Student: The target is a RING-type domain-containing protein from Bacteroidota.

Target sequence: MLEIRPNCEHCNKDLPYNSEEAMICSFECTYCKECALELFENVCPSCSGNFIQRPIRPSFHLKKYPVSKERVFIPKNKNLTKQNTETYKNILPIKR

Starting minibinder: NERHRLKKELARYEMELDNLIIQSILVIIRLIREIIRNKKEGSKKARERVKELKIELRTVIRESIEDIRDQIIRVRETKIKIRNV

Computed backbone of the complex, before any changes:
Amino acid sequence: MLEIRPNCEHCNKDLPYNSEEAMICSFECTYCKECALELFENVCPSCSGNFIQRPIRPSFHLKKYPVSKERVFIPKNKNLTKQNTETYKNILPIKR
Amino acid sequence: NERHRLKKELARYEMELDNLIIQSILVIIRLIREIIRNKKEGSKKARERVKELKIELRTVIRESIEDIRDQIIRVRETKIKIRNV
């Protein structure tokens, strides 16, 4: 089941379940739109895959299927992250 | 349930470790190839580029070792959490 995580892993911005700013990769690493699309240029620093906007779970399901409370805050400010972005940013996700 | 959540986190951290190792190796190989190319050219500009590339290579190696070590610890800590649930 898709985990709805509470924050951007890079900048720690809150991303509640109904945020339109939450982006996820295929492994559900969670970033805000600014980090995912502007900083990382659509290259996930964890898996090198692309991002998609996180779907919104209807609120009437949240009682039985709650959001995650686990905050992951691991800023990606390393030179290797920049190299990963440069390697893949001009390669279509389907070709990576 | 907590055990399922932790197992999902473990799988992600293991994937991140795999990707970190792979990407580190690819970057290091690319930098070494660029150093060799510029040494063969031999111009004054190429010699300055070699100096810059050697600094970058040293930085990438150090940061990769640190990142790999940190990720190994995160994997280990998550395995311990799963055992204690």
């Amino acid at each position: 089941m898709l985990e709805i995580r509470p924050n951007c892993e890079h900048c720690n911005k809150d991303l509640p379940y109904n945020s339109e700013e939450a982006m996820i990769c295929s492994f559900e690493c969670t970033y805000c739109k600014e980090c995912a699309l502007e900083l990382f240029e659509n290259v996930c620093p964890s898996c090198s895959g692309n991002f998609i906007q996180r779907p919104i779970r209807p609120s009437f399901h949240l009682k039985k299927y709650p959001v995650s409370k686990e905050r992951v805050f691991i800023p990606k400010n390393k030179n290797l992250t920049k190299q990963n972005t440069e390697t893949y940013k001009n390669i279509l996700p389907i070709k990576r | 349930n907590e055990r399922h959540r932790l197992k999902k986190e473990l799988a992600r951290y293991e994937m991140e470790l795999d990707n970190l190792i792979i990407q580190s190796i690819l970057v290091i190989i690319r930098l070494i190839r660029e150093i060799i190319r510029n040494k063969k050219e031999g111009s004054k500009k190429a010699r300055e580029r070699v100096k810059e590339l050697k600094i970058e290579l040293r930085t990438v190696i150090r940061e990769s070792i640190e990142d790999i070590r940190d990720q190994i610890i995160r994997v280990r800590e998550t395995k311990i959490k799963i055992r204690n649930v």

Every structure and outcome here is a model's prediction, untested by experiment.

Do E9Y and E16L together improve, impair or maintain binding?

Tutor: They likely impair it. In the binder's first helix, E9 forms a salt bridge with target R5, despite lying near the like-charged target E3, and E16 hydrogen-bonds to target S46. The mutant has no reliable pose. Losing those polar links may matter, but the two mutations can't be separated.

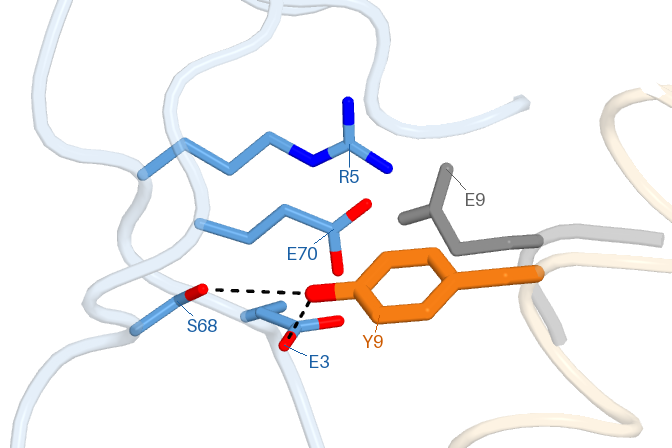
Binder mutation E9Y near target E3, R5 and E70, with the old side chain gray, the new one orange and target residues blue. In every panel, a dashed line is a polar contact in that particular model; the text counts only contacts that most of the models share.

Student: Is the R12L mutant a poorer binder than the running best, our starting design?

Tutor: Yes, it is predicted to be poorer. Binder R12, in the first helix, pairs with target E9 and rests against target C29, though target R5 is close by. With leucine, the model can't place the binder confidently. This mutation comes alone, so arginine's charge or reach probably matters here.

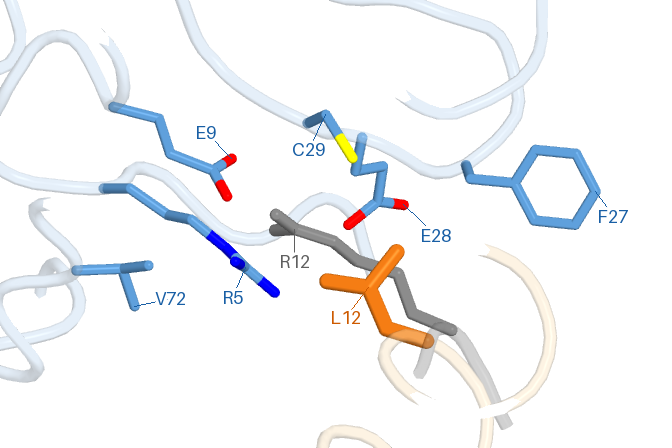
Binder mutation R12L with target R5, E9, F27 and C29.

Student: Would the E16T, R30T mutant bind less well than the running best?

Tutor: No, about as well in the model, so neither is kept. Binder T16 still touches target S46 but loses the hydrogen bond, and T30, further along the first helix, gives up arginine's bond to target Q83. Meanwhile, binder R12 gains contact with target F27, and binder R74 with target I74. The lost bonds seem dispensable or compensated.

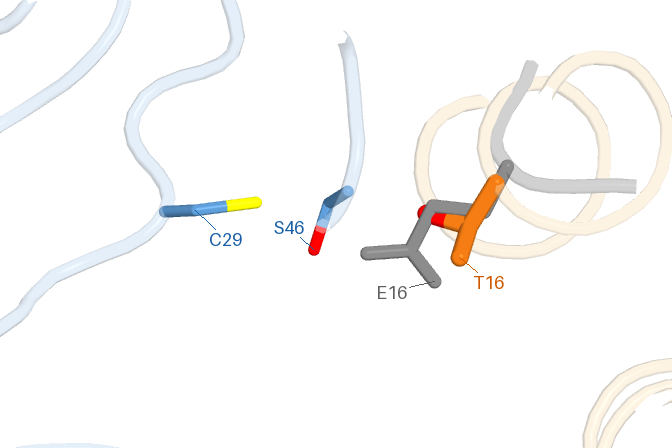
Binder mutation E16T with target C29 and S46.

Student: Would L20N with R74M leave the binder binding any differently?

Tutor: Essentially no differently, by prediction, and the running best stays. Binder L20 only grazes target L80, and R74, in the second helix, only grazes target I74. Neither replacement holds a steady contact, while binder E63 comes to rest on target L80. There was probably little to lose.

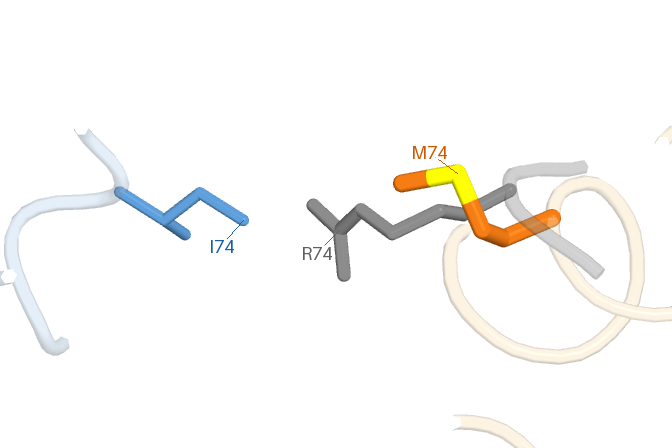
Binder mutation R74M with target I74.

Student: Consider V27L. Does it raise, lower or preserve binding?

Tutor: It raises predicted binding and becomes the running best. Binder V27, in the first helix, touches only target Q83, whereas leucine lies against target N79, L80 and Q83. Its extra reach plausibly fits this helical surface better. Elsewhere, binder R5 and R74 gain contact with target E3 and I74 respectively, while binder N19 loses some of its hold on target S46, C47 and S48.

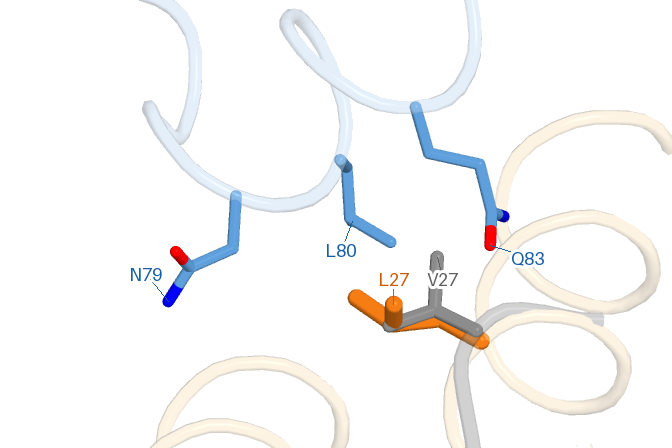
Binder mutation V27L with target N79, L80 and Q83, the old binder laid onto the new pose.

Student: Would swapping the running best for the R5L, R12H mutant improve our hit?

Tutor: No, the prediction is a large setback, with no trustworthy pose. Binder R5, near the start of the first helix, loses its salt bridge to target E70. Histidine at 12 is shorter than arginine and mostly neutral, so it is a poor partner for target E9. Removing both charges may explain the drop.

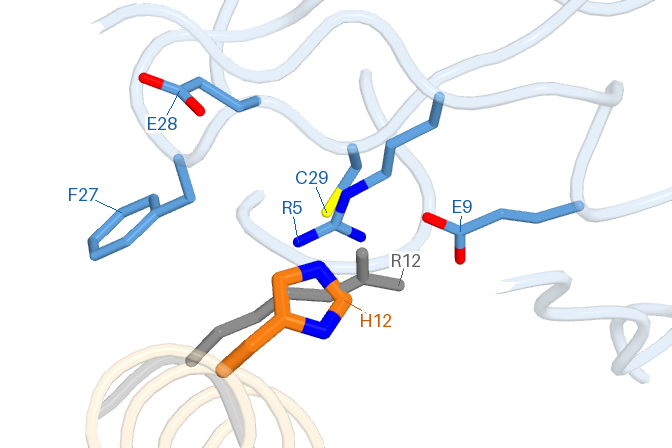
Binder mutation R12H with target R5, E9, F27 and C29.

Student: Estimate whether E9R with N19H improves, impairs or maintains binding.

Tutor: It likely maintains it, so neither is adopted. Binder R9 forms salt bridges with target E3 and E70, but now faces a like charge in its former partner, target R5. Binder H19 keeps the hydrogen bond to the target S46 backbone, nestles against S46 and C47, and bonds to S48. These added contacts bring no clear gain.

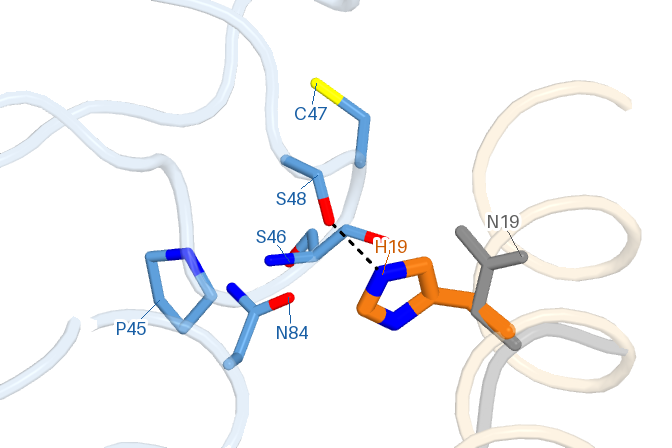
Binder mutation N19H with target S46, C47 and S48.

Student: Is the E56M, D67L mutant a poorer binder than the running best?

Tutor: No, it is computed to be better, and both mutations carry forward. Both sit in the second helix. Binder D67 only brushes target N77, whereas leucine settles against it. E56 skims target N79, M56 makes no lasting contact, and binder R74 loses touch with target I74. The new packing or the removal of two acids could be responsible.

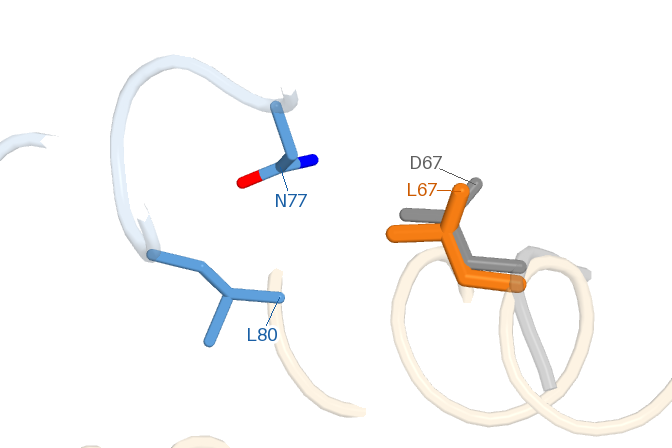
Binder mutation D67L with target N77 and L80.

Student: Would the L27V, E63D mutant bind less well than the running best?

Tutor: Yes, far less well in the model, which finds no dependable pose. Valine gives up the reach that lets binder L27 cover target N79, L80 and Q83. Aspartate shortens the second-helix side chain that hydrogen-bonds to target N77. The earlier gain from leucine makes its reversal a suspect, though this pair doesn't isolate it.

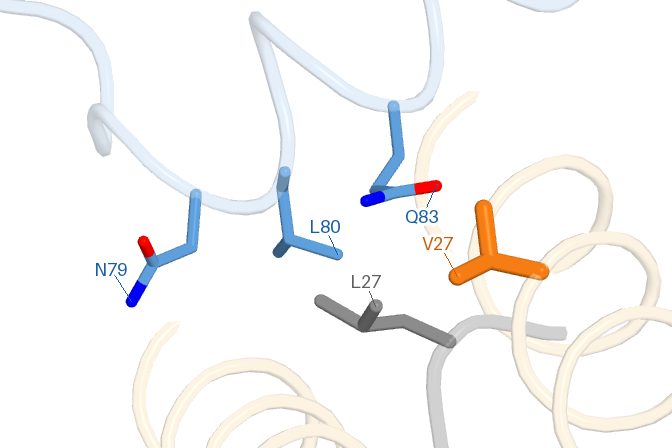
Binder mutation L27V with target N79, L80 and Q83.

Student: Would K8R with N19D leave the binder binding any differently?

Tutor: Yes, much more weakly, by prediction. Binder K8, in the first helix, bonds to the target M1 backbone and pairs with target E28. Arginine pairs with target E3 and E28 but drops the backbone bond. Binder D19 loses its bond to the target S46 backbone, perhaps because aspartate can't donate a hydrogen bond as asparagine can. Binder E9 also parts from target R5, and binder R12 from target F27.

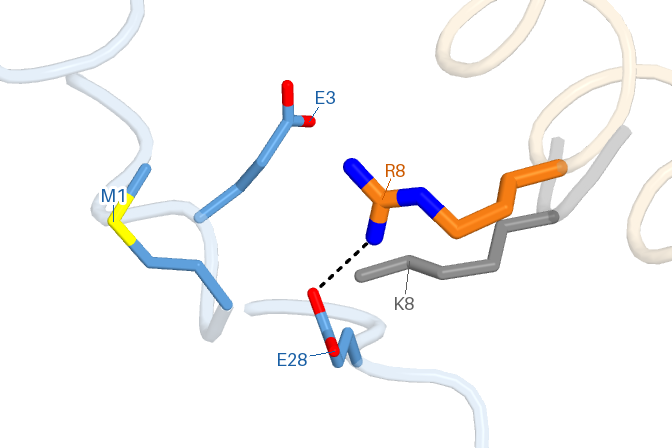
Binder mutation K8R with target M1, E3 and E28.

Student: Consider R12Y with L20M. Does the pair raise, lower or preserve binding?

Tutor: It lowers predicted binding sharply, leaving the pose uncertain. Tyrosine could in principle lie against target F27, as binder R12 does, but it can't form the salt bridge to target E9. Binder L20 hardly meets target L80, so I suspect position 12 more, without being able to clear L20M.

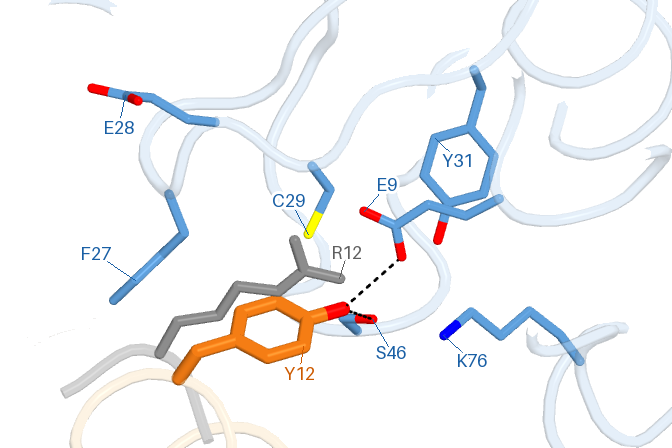
Binder mutation R12Y with target E9, F27 and C29.

Student: Would swapping the running best for the E9R, E63D mutant improve our hit?

Tutor: Yes, a predicted improvement, and it becomes the running best. Binder R9 again trades a salt bridge with target R5 for bridges to target E3 and E70, while D63 keeps the hydrogen bond to target N77. Arginine may suit those acids, despite target R5 nearby. Yet neither mutation gave a gain in its earlier pairing, so context seems to matter and neither earns sole credit.

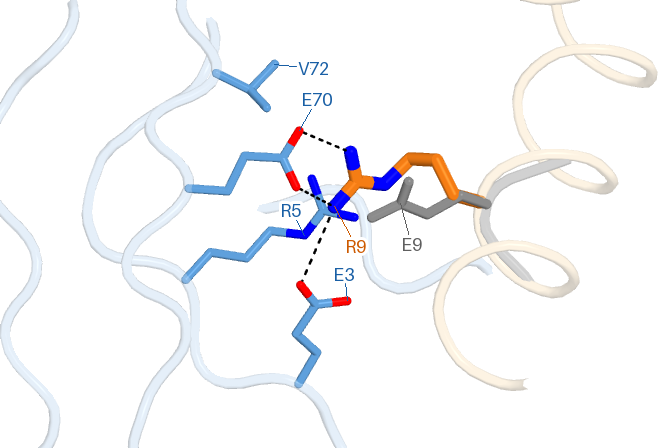
Binder mutation E9R with target E3, R5 and E70.

Student: Estimate whether L20V with S64E improves, impairs or maintains binding.

Tutor: It likely impairs it severely. Binder V20 grazes target L80, as leucine did, while E64, in the second helix, presses against L80 where serine scarcely reached. Binder Q23 and L27 gain hydrogen bonds to target Q83, but binder V60 leaves target N79 and D63 loses target N77. A charge beside hydrophobic L80 may be unsettling the second helix's fit.

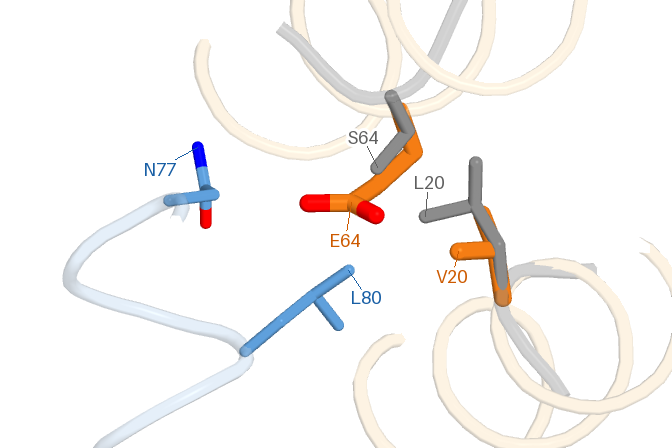
Binder mutations S64E and L20V with target N77 and L80.

Student: Is the E16A, N19S mutant a poorer binder than the running best?

Tutor: No, it is expected to be better, and both mutations are kept. Binder A16 gives up the hydrogen bond to target S46, while S19 retains the bond to that residue's backbone and fits against it. Smaller side chains may seat the helix better on this loop. The charges rearrange too: binder R12 now pairs with target E3, and binder R9 leaves E3 and leans on target E70, which binder R5 no longer bridges.

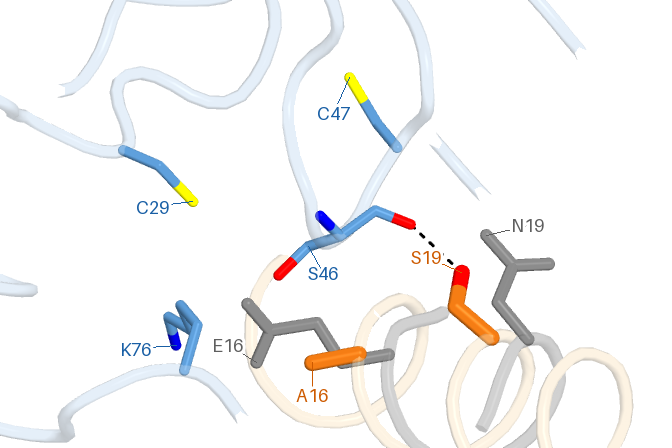
Binder mutations N19S and E16A with target C29, S46 and C47.

Student: Would the K8P, M56P mutant bind less well than the running best?

Tutor: Yes, less well, according to the model. Binder P8 loses lysine's links to target M1 and E28. M56 only skims target N79, and P56 has no steady contact. Proline also lacks the backbone NH that helices rely on, so either binder helix could be distorted.

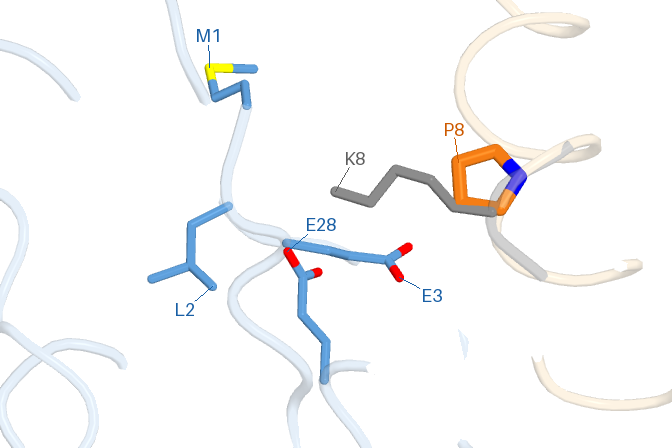
Binder mutation K8P with target M1, E3 and E28.

Student: Would M15R with L27E leave the binder binding any differently?

Tutor: Yes, it is modelled to bind much more weakly, with no convincing pose. Binder M15, midway along the first helix, sits against target F27, S46 and C47, while binder L27 covers target N79, L80 and Q83. Both patches are uncharged, so burying a charge against either is probably costly.

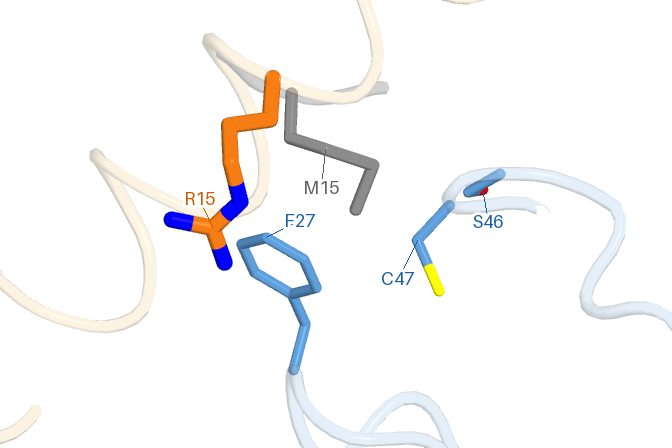
Binder mutation M15R with target F27, S46 and C47, the mutant laid onto the earlier design's pose.

Student: Consider Y13R with D63G. Does the pair raise, lower or preserve binding?

Tutor: It greatly lowers predicted binding, and the placement becomes unreliable. Binder Y13, in the first helix, only brushes target E70 and V72, so its contacts explain little. Glycine at 63 removes the side chain that bonds to target N77 and may loosen the second helix.

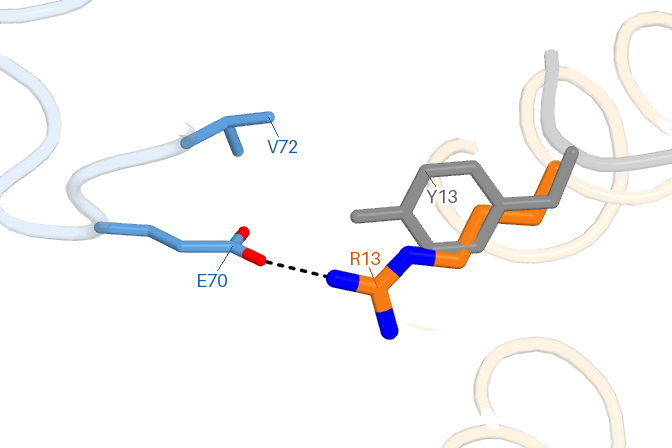
Binder mutation Y13R with target E70 and V72.

Student: Would swapping the running best for the R12M, L67E mutant improve our hit?

Tutor: No, a major setback is predicted. Binder M12 touches target C29 but loses arginine's salt bridge to target E3 and its contact with target R5 and F27. Binder E67 still meets target N77 but brings a charge against target L80. Among other shifts, binder Q23 loses its bond to the target P45 backbone. Either mutation could be costly.

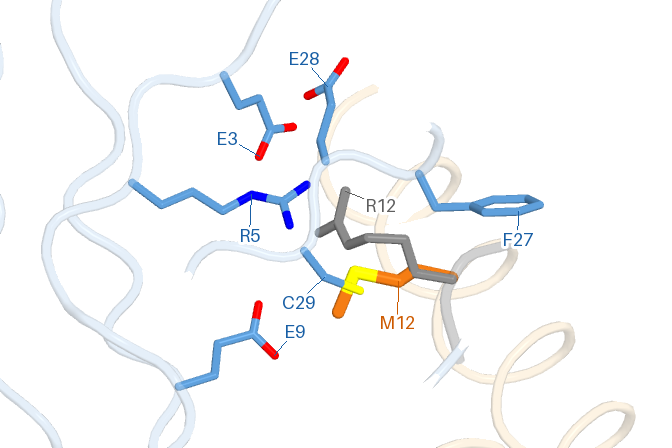
Binder mutation R12M with target E3, R5, F27 and C29.

Student: Estimate whether K8L improves, impairs or maintains binding.

Tutor: It likely impairs it. Leucine suits a helix, but it can neither bond to the target M1 backbone nor pair with target E28, and it makes no steady contact. As a lone mutation, it suggests that binder K8's polar links matter in themselves.

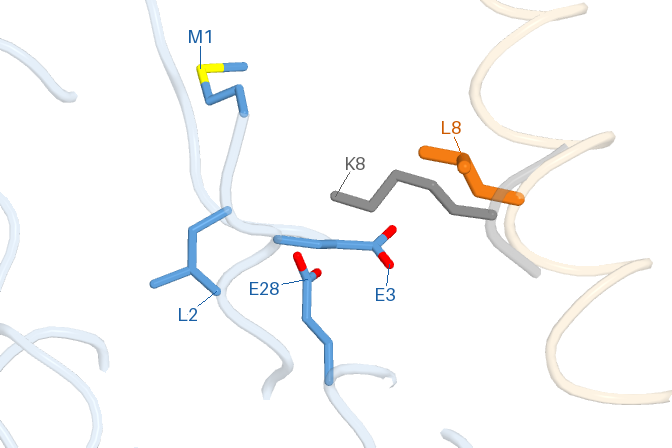
Binder mutation K8L with target M1, E3 and E28.

Student: Which design is best overall?

Tutor: The one carrying E9R, E16A, N19S, V27L, E56M, E63D and D67L. It is predicted to bind far better than the start, with a confidently modelled interface.

Final sequence: NERHRLKKRLARYEMALDSLIIQSILLIIRLIREIIRNKKEGSKKARERVKELKIMLRTVIRDSIELIRDQIIRVRETKIKIRNV

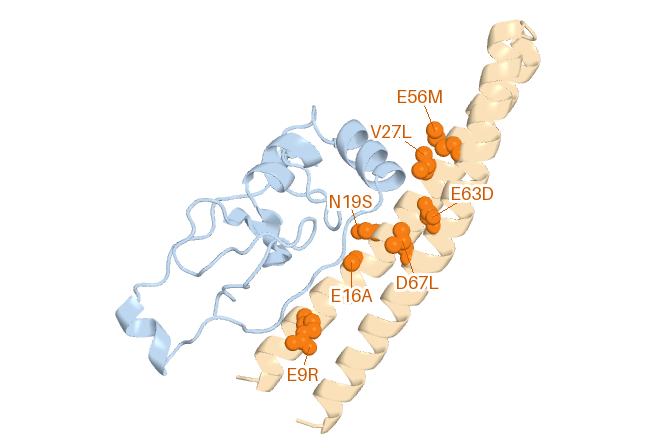
The whole final complex, with the target pale blue, the binder pale orange and side chains that differ from the start as orange spheres.

Student: What does this target want from a binder?

Tutor: The predictions favor positive charges early in the binder's first helix: lysine at 8 for target M1 and E28, arginine at 12 for target E3 and F27, and, less certainly, arginine at 9 for target E70.

Along the target loop from P45 to C47, they favor methionine at binder position 15, small residues at 16 and 19 with a hydrogen-bond donor at 19, and glutamine at 23, which also bonds to target N84. Leucine at binder position 27, against target N79, L80 and Q83, is the one gain traced to a single mutation. In the second helix, the favored design sets V60 against target N79, and both a hydrogen-bonding D63 and a hydrophobic L67 against target N77.

They disfavor replacing binder K8 or R12. On evidence from paired mutations only, they also disfavor charges at binder positions 15 and 27, acids at 19, 64 and 67, and proline or glycine in the helices. Extra contacts alone don't guarantee better predicted binding.